Researcher: The target is a glutaredoxin domain-containing protein from Pentapetalae. What is its binding site like?

Modeller: It is mostly helical, with a loop at one edge. All structures and binding effects here are model predictions, and experiments might show something different.

Researcher: The target sequence is: MDTITSMVAERPVVIFSRTSSCMSHSIKSLIRSYGANPTVYELDEVANGQAIERALVQHFQCQPSVPAVFIGQQFIGGADQVMSLQVQNQLVPRLIRANAIWVWNRT

The starting design, a 92-residue minibinder, is: SERELRREARRLEEAADRILSRIRDEELRVAAFHRLGFAVLAVAVAARDRGLLSRELRRELRRAFYRVMRYAPEGSAGAEEYVEFFERTVNQ

Predicted structure:
């Protein structure tokens, strides 16, 4: 089974990122702004980062390879797909469903 | 609606100079730069996804986006990612 499957297992939100990528930075900030605590893999800082990037491109068709976002172990996509969910008001519901955040009486 | 998106684009264009020129702390200015740049990108994505990218809205989005980019931190390779994303979005 591939490495990406194991890296996202049992984690509500996983973001594959590079520290040098401002788009990755913006997506991390967006998701954190809702109170989520994503597991972030900075691929320019991990030993097998290039292999992971290649797998994201080849298996998940994620180009550019980062940011790549998984919510509830489901591949959401890159910045384009996350931003589309956000503008459709569907990003928060996805985070709630994955137990990445919770909604408490917030009038 | 296209009218709401055009209004938001104009609001962001005006806000870029007002906000980014006033923040003296570099760390806070950089954070504001990213937030405003991302906000313009979000309007562009909404316009594309809804089929509302008229010539007028594209022009207004370009003005807003590149107004924000004037404040990109010196030596920032990250601004190039925003530009590539923006141009891909508005040119489909």

What happens with lysine in place of the binder's Arg48?

Modeller: Predicted affinity decreases, so the start remains the running best. Arg48, on helix 2, forms a salt bridge with target Asp80, whereas lysine finds no lasting partner. Binder Arg88 takes over the bridge, so the contacts do not fully explain the drop.

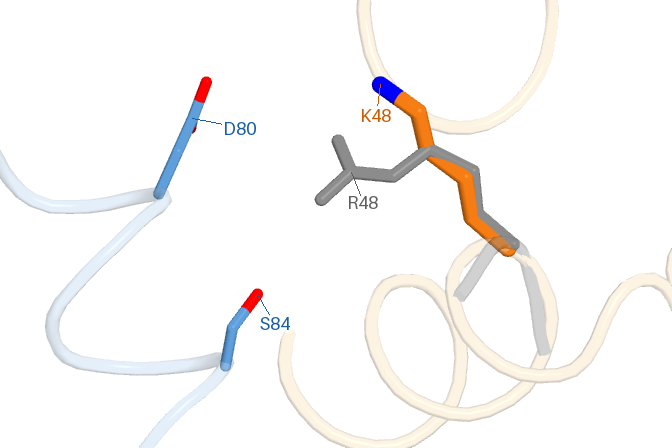
Lysine (orange) in place of Arg48 (gray), with target Asp80 and Ser84 in blue. These views use one predicted model apiece and draw its polar contacts as dashes; a bond that most other predictions lack is treated as absent in the text.

Researcher: And threonine in place of Val45, with isoleucine in place of Phe85?

Modeller: That design is far less likely to bind, by the model. Val45 rests against target Met83 and Val87, while Phe85, on helix 4, meets target Met23, Ala79, Asp80 and Met83. Neither new residue can be placed reliably. Weaker hydrophobic packing is plausible, but the two effects cannot be separated.

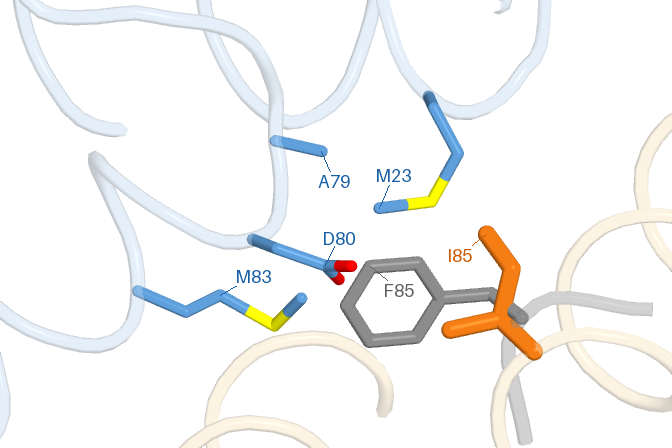
Isoleucine in place of Phe85, with target Met23, Ala79, Asp80 and Met83.

Researcher: What about isoleucine in place of Phe38 and tryptophan in place of Gly78?

Modeller: The predicted effect is strongly negative. From helix 2, Phe38 spans target Ser26, Ile27, Leu30 and Met83; isoleucine keeps only Ser26 and Met83. In the binder's loop, tryptophan leans on target Cys22, which glycine only grazes. Losing the ring's reach may be the cost, though tryptophan could contribute.

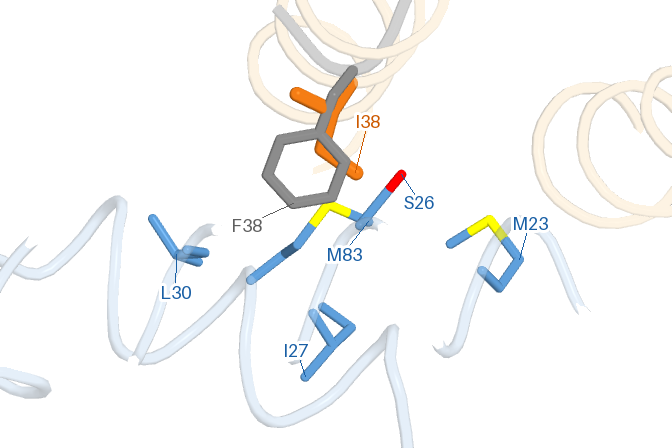
Isoleucine in place of Phe38, with target Ser26, Ile27, Leu30 and Met83.

Researcher: How does leucine in place of Ser76 fare?

Modeller: Predicted affinity increases greatly, and this becomes the running best. The loop serine has no stable contact, but leucine settles against target Cys22, probably burying that fairly nonpolar side chain. Binder Ala77 also comes to rest on target Ser20, and binder Tyr82 gains a hydrogen bond to the Cys22 backbone.

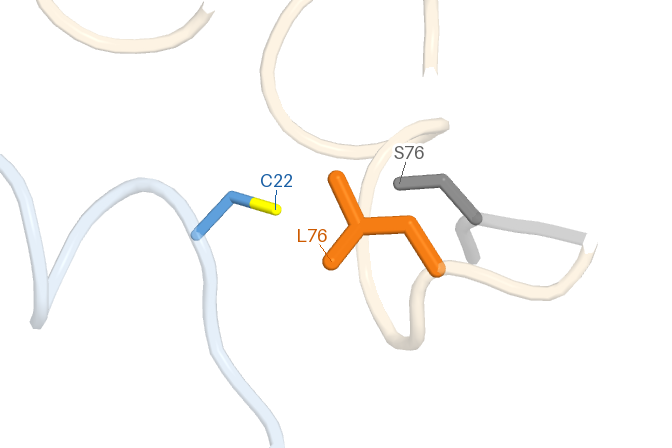
Leucine in place of Ser76, with target Cys22.

Researcher: And tyrosine in place of Arg29, with leucine in place of Ala42?

Modeller: The pair is predicted to be helpful, and both helix 2 replacements join Leu76 in the running best. Position 29 holds no contact either way. Ala42 merely brushes target Met83 and Val87, while leucine fits against both and reaches Gln86. That fuller packing is the likelier cause, though it is not isolated. Binder Glu81 meanwhile loses a salt bridge to target Arg18.

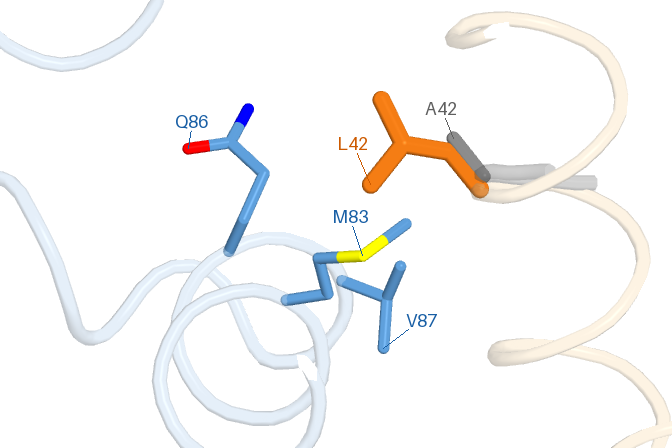
Leucine in place of Ala42, with target Met83, Gln86 and Val87.

Researcher: What comes of proline in place of Glu26 and glutamate in place of Ala77?

Modeller: Predicted affinity is about level, and neither is kept. Binder position 26, on helix 2, does not engage the target before or after, and glutamate touches target Ser20 as alanine does.

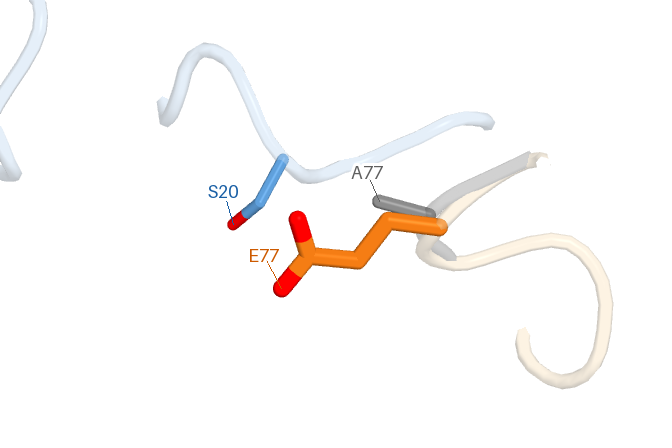
Glutamate in place of Ala77, with target Ser20.

Researcher: Methionine in place of Leu76?

Modeller: It is predicted to be harmless, but leucine stays. Both cover target Cys22, suggesting that either sizeable nonpolar side chain suits this spot.

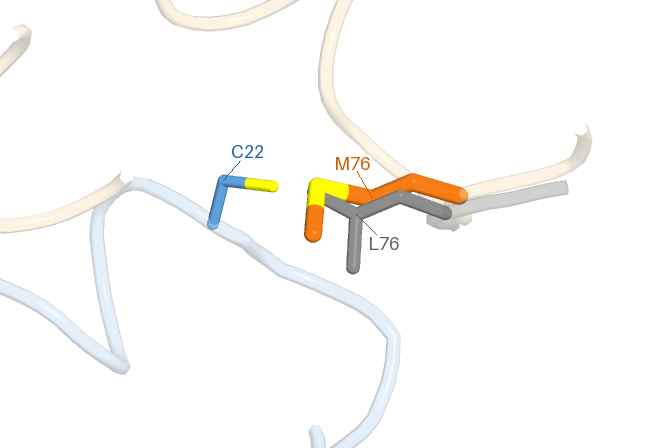
Methionine in place of Leu76, with target Cys22.

Researcher: What does lysine in place of Glu8 do?

Modeller: The predicted effect is neutral, so the running best stands. Neither residue makes a lasting target contact from helix 1, which probably explains why reversing the charge matters little.

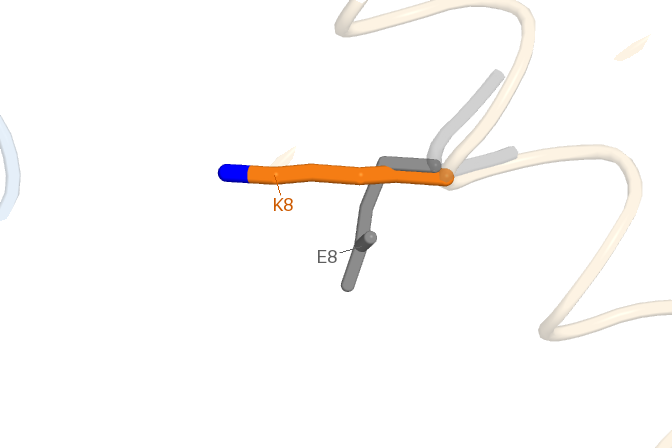
Lysine in place of Glu8, with no target residue near enough to draw.

Researcher: And serine in place of Ala77?

Modeller: By the model, the design is about as likely to bind, and alanine is retained. Serine only skims target Ser20 and Cys22, so alanine's firmer contact with Ser20 seems to add little.

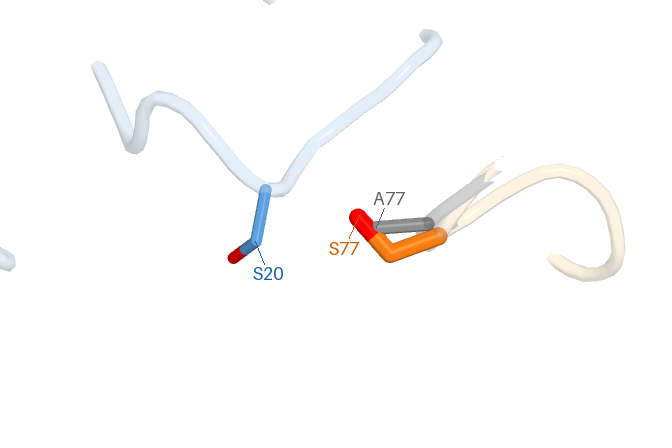
Serine in place of Ala77, with target Ser20.

Researcher: How about glutamine in place of His34?

Modeller: Predicted affinity hardly moves, and histidine stays. From helix 2, His34 lies against target Cys22 and His25. Glutamine gives up Cys22 but keeps His25 and adds a hydrogen bond to it, perhaps an even trade. Binder Glu81 also gains packing with target Met23, while binder Tyr82 loses its bond to the Cys22 backbone.

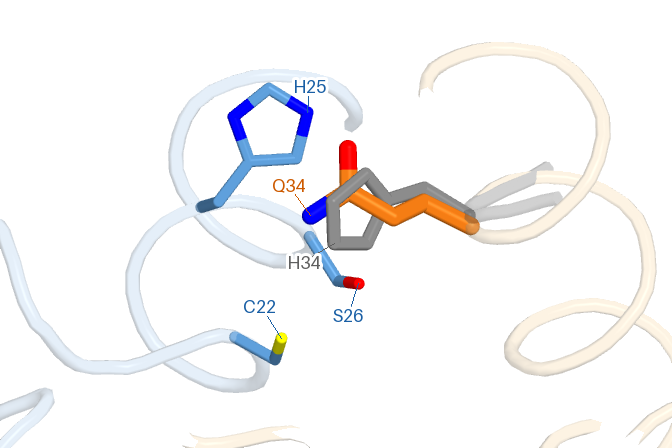
Glutamine in place of His34, with target Cys22, His25 and Ser26.

Researcher: And asparagine in place of His34?

Modeller: That is predicted to be harmful and is not kept. Asparagine also leaves target Cys22 and stays against His25, and binder Glu81 again picks up target Met23. But it is one carbon shorter than glutamine and makes no hydrogen bond to His25, which may leave the loss uncompensated.

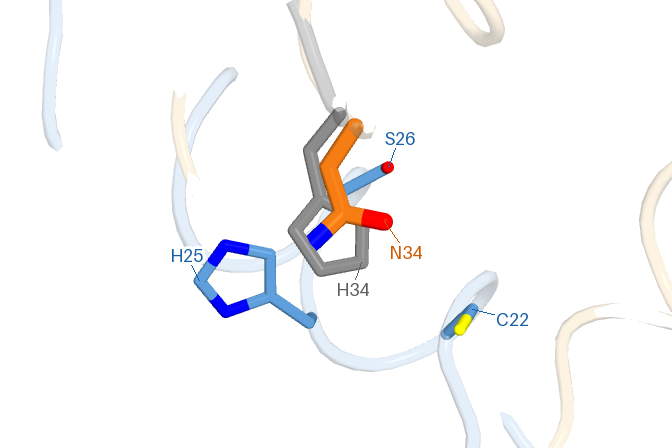
Asparagine in place of His34, with target Cys22, His25 and Ser26.

Researcher: What about methionine in place of Leu42 and leucine in place of Arg48?

Modeller: Together they are predicted to be harmless, though neither is carried forward. Methionine holds target Met83 and Gln86 but not Val87. Leucine drops the salt bridge to target Asp80, which binder Arg88 again takes up. Binder Asp49 trades its hydrogen bond with target Ser84 for one with Gln88 and contacts Val87. These shifts may offset the losses, so Arg48 appears dispensable in some settings.

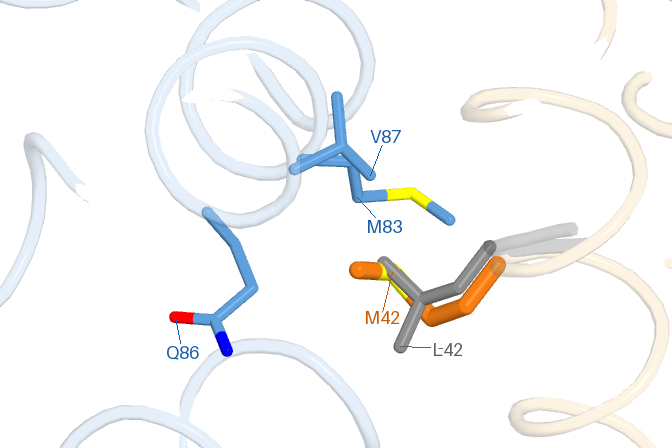
Methionine in place of Leu42, with target Met83, Gln86 and Val87.

Researcher: And arginine in place of Asp49, with leucine in place of Phe85?

Modeller: Predicted affinity decreases, leaving the running best unchanged. On helix 2, arginine loses aspartate's hydrogen bond to target Ser84, but lies along Ser84 and Gln88 and bonds to the latter. Leucine keeps target Met23 and Met83 while losing Ala79 and Asp80. Within the binder, the Asp80 bridge passes from Arg48 to Arg88, and a Met23 contact from Leu41 to Phe38. The missing ring may matter, but neither replacement is tested alone.

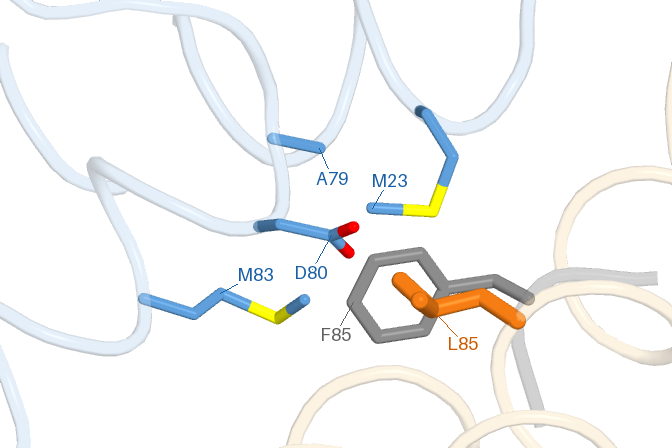
Leucine in place of Phe85, with target Met23, Ala79, Asp80 and Met83.

Researcher: What follows from isoleucine in place of Arg50 and valine in place of Tyr82?

Modeller: The model makes this design much less likely to bind, and it is set aside. Isoleucine, on helix 2, loses arginine's hydrogen bond to the target's Val87 backbone. Valine, on helix 4, still touches target Cys22 and Met23 but lacks tyrosine's bonds to Ser26 and the Cys22 backbone. Either loss could be responsible, despite new packing between binder Glu81 and target Met23.

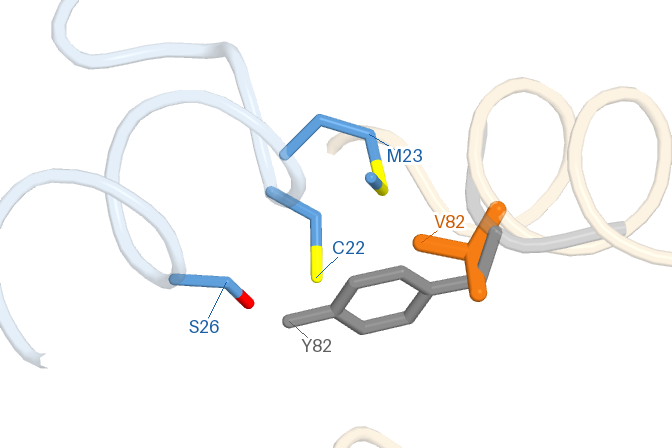
Valine in place of Tyr82, with target Cys22, Met23 and Ser26.

Researcher: Isoleucine in place of Ala77?

Modeller: Predicted affinity is essentially unchanged, so alanine remains. The larger side chain meets the same target residue, Ser20, and finds no further partner.

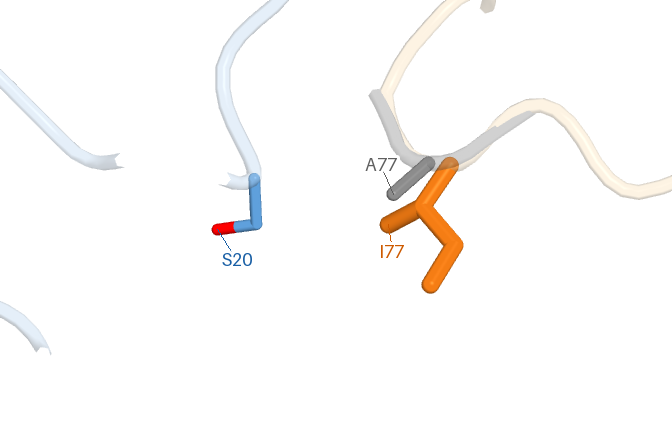
Isoleucine in place of Ala77, with target Ser20.

Researcher: And valine in place of Phe38, with glutamine in place of Glu81?

Modeller: The pair is predicted to be very harmful. Valine retains target Ser26 but loses Ile27, Leu30 and Met83, although binder Leu41 now reaches Met83. Glutamine, on helix 4, preserves the contacts with target Ser21 and the Cys22 backbone but loses the hydrogen bond to the Met23 backbone. Shrinking Phe38 is again a plausible cause, and again not isolated.

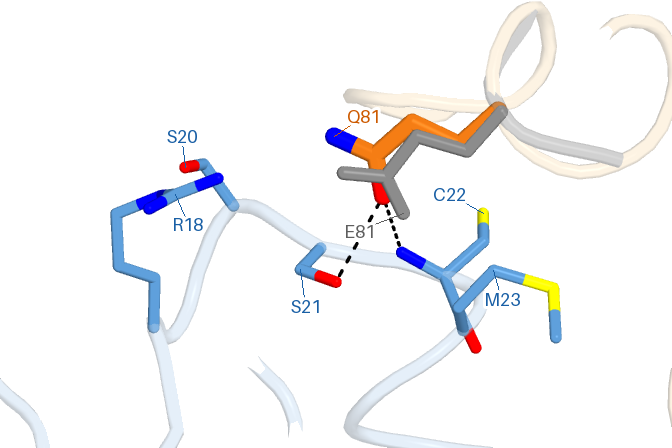
Glutamine in place of Glu81, with target Ser21, Cys22 and Met23.

Researcher: Which design is best overall?

Modeller: The one with tyrosine in place of Arg29, leucine in place of Ala42 and leucine in place of Ser76. Its predicted affinity is far above the start's, and its interface is modelled with confidence.

Its sequence is: SERELRREARRLEEAADRILSRIRDEELYVAAFHRLGFAVLLVAVAARDRGLLSRELRRELRRAFYRVMRYAPEGLAGAEEYVEFFERTVNQ

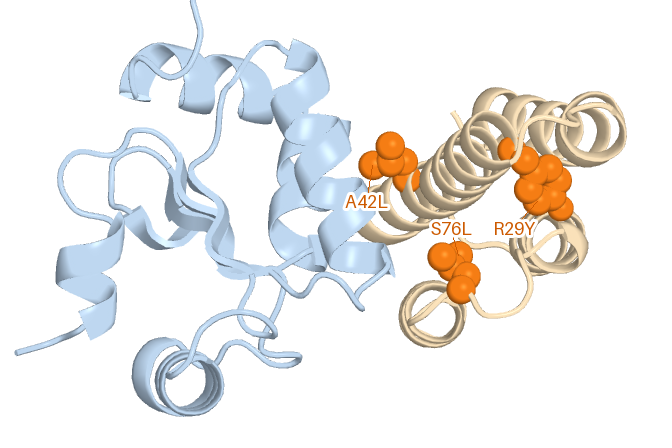
The whole final complex, with the target pale blue, the binder pale orange and side chains that differ from the start as orange spheres.

Researcher: So what does this target want from a binder?

Modeller: The predictions favor broad nonpolar coverage: Phe38 and Phe85 over the target surface around Met23, Leu30 and Met83, Val45 and leucine or perhaps methionine at 42 beside target Met83, and leucine or methionine at 76 against target Cys22.

Around that core, they favor keeping Glu81 and Tyr82 bonded to the target's Ser21 to Ser26 stretch, Asp49 and Arg50 bonded to target Ser84 and Val87, histidine or glutamine at 34, and an arginine facing target Asp80. Binder positions 8, 26 and 77 tolerate the replacements tried.

They disfavor lysine at 48, asparagine at 34 and serine at 76. They also argue against smaller aliphatic residues at 38, 82 and 85, though that evidence comes entirely from paired replacements.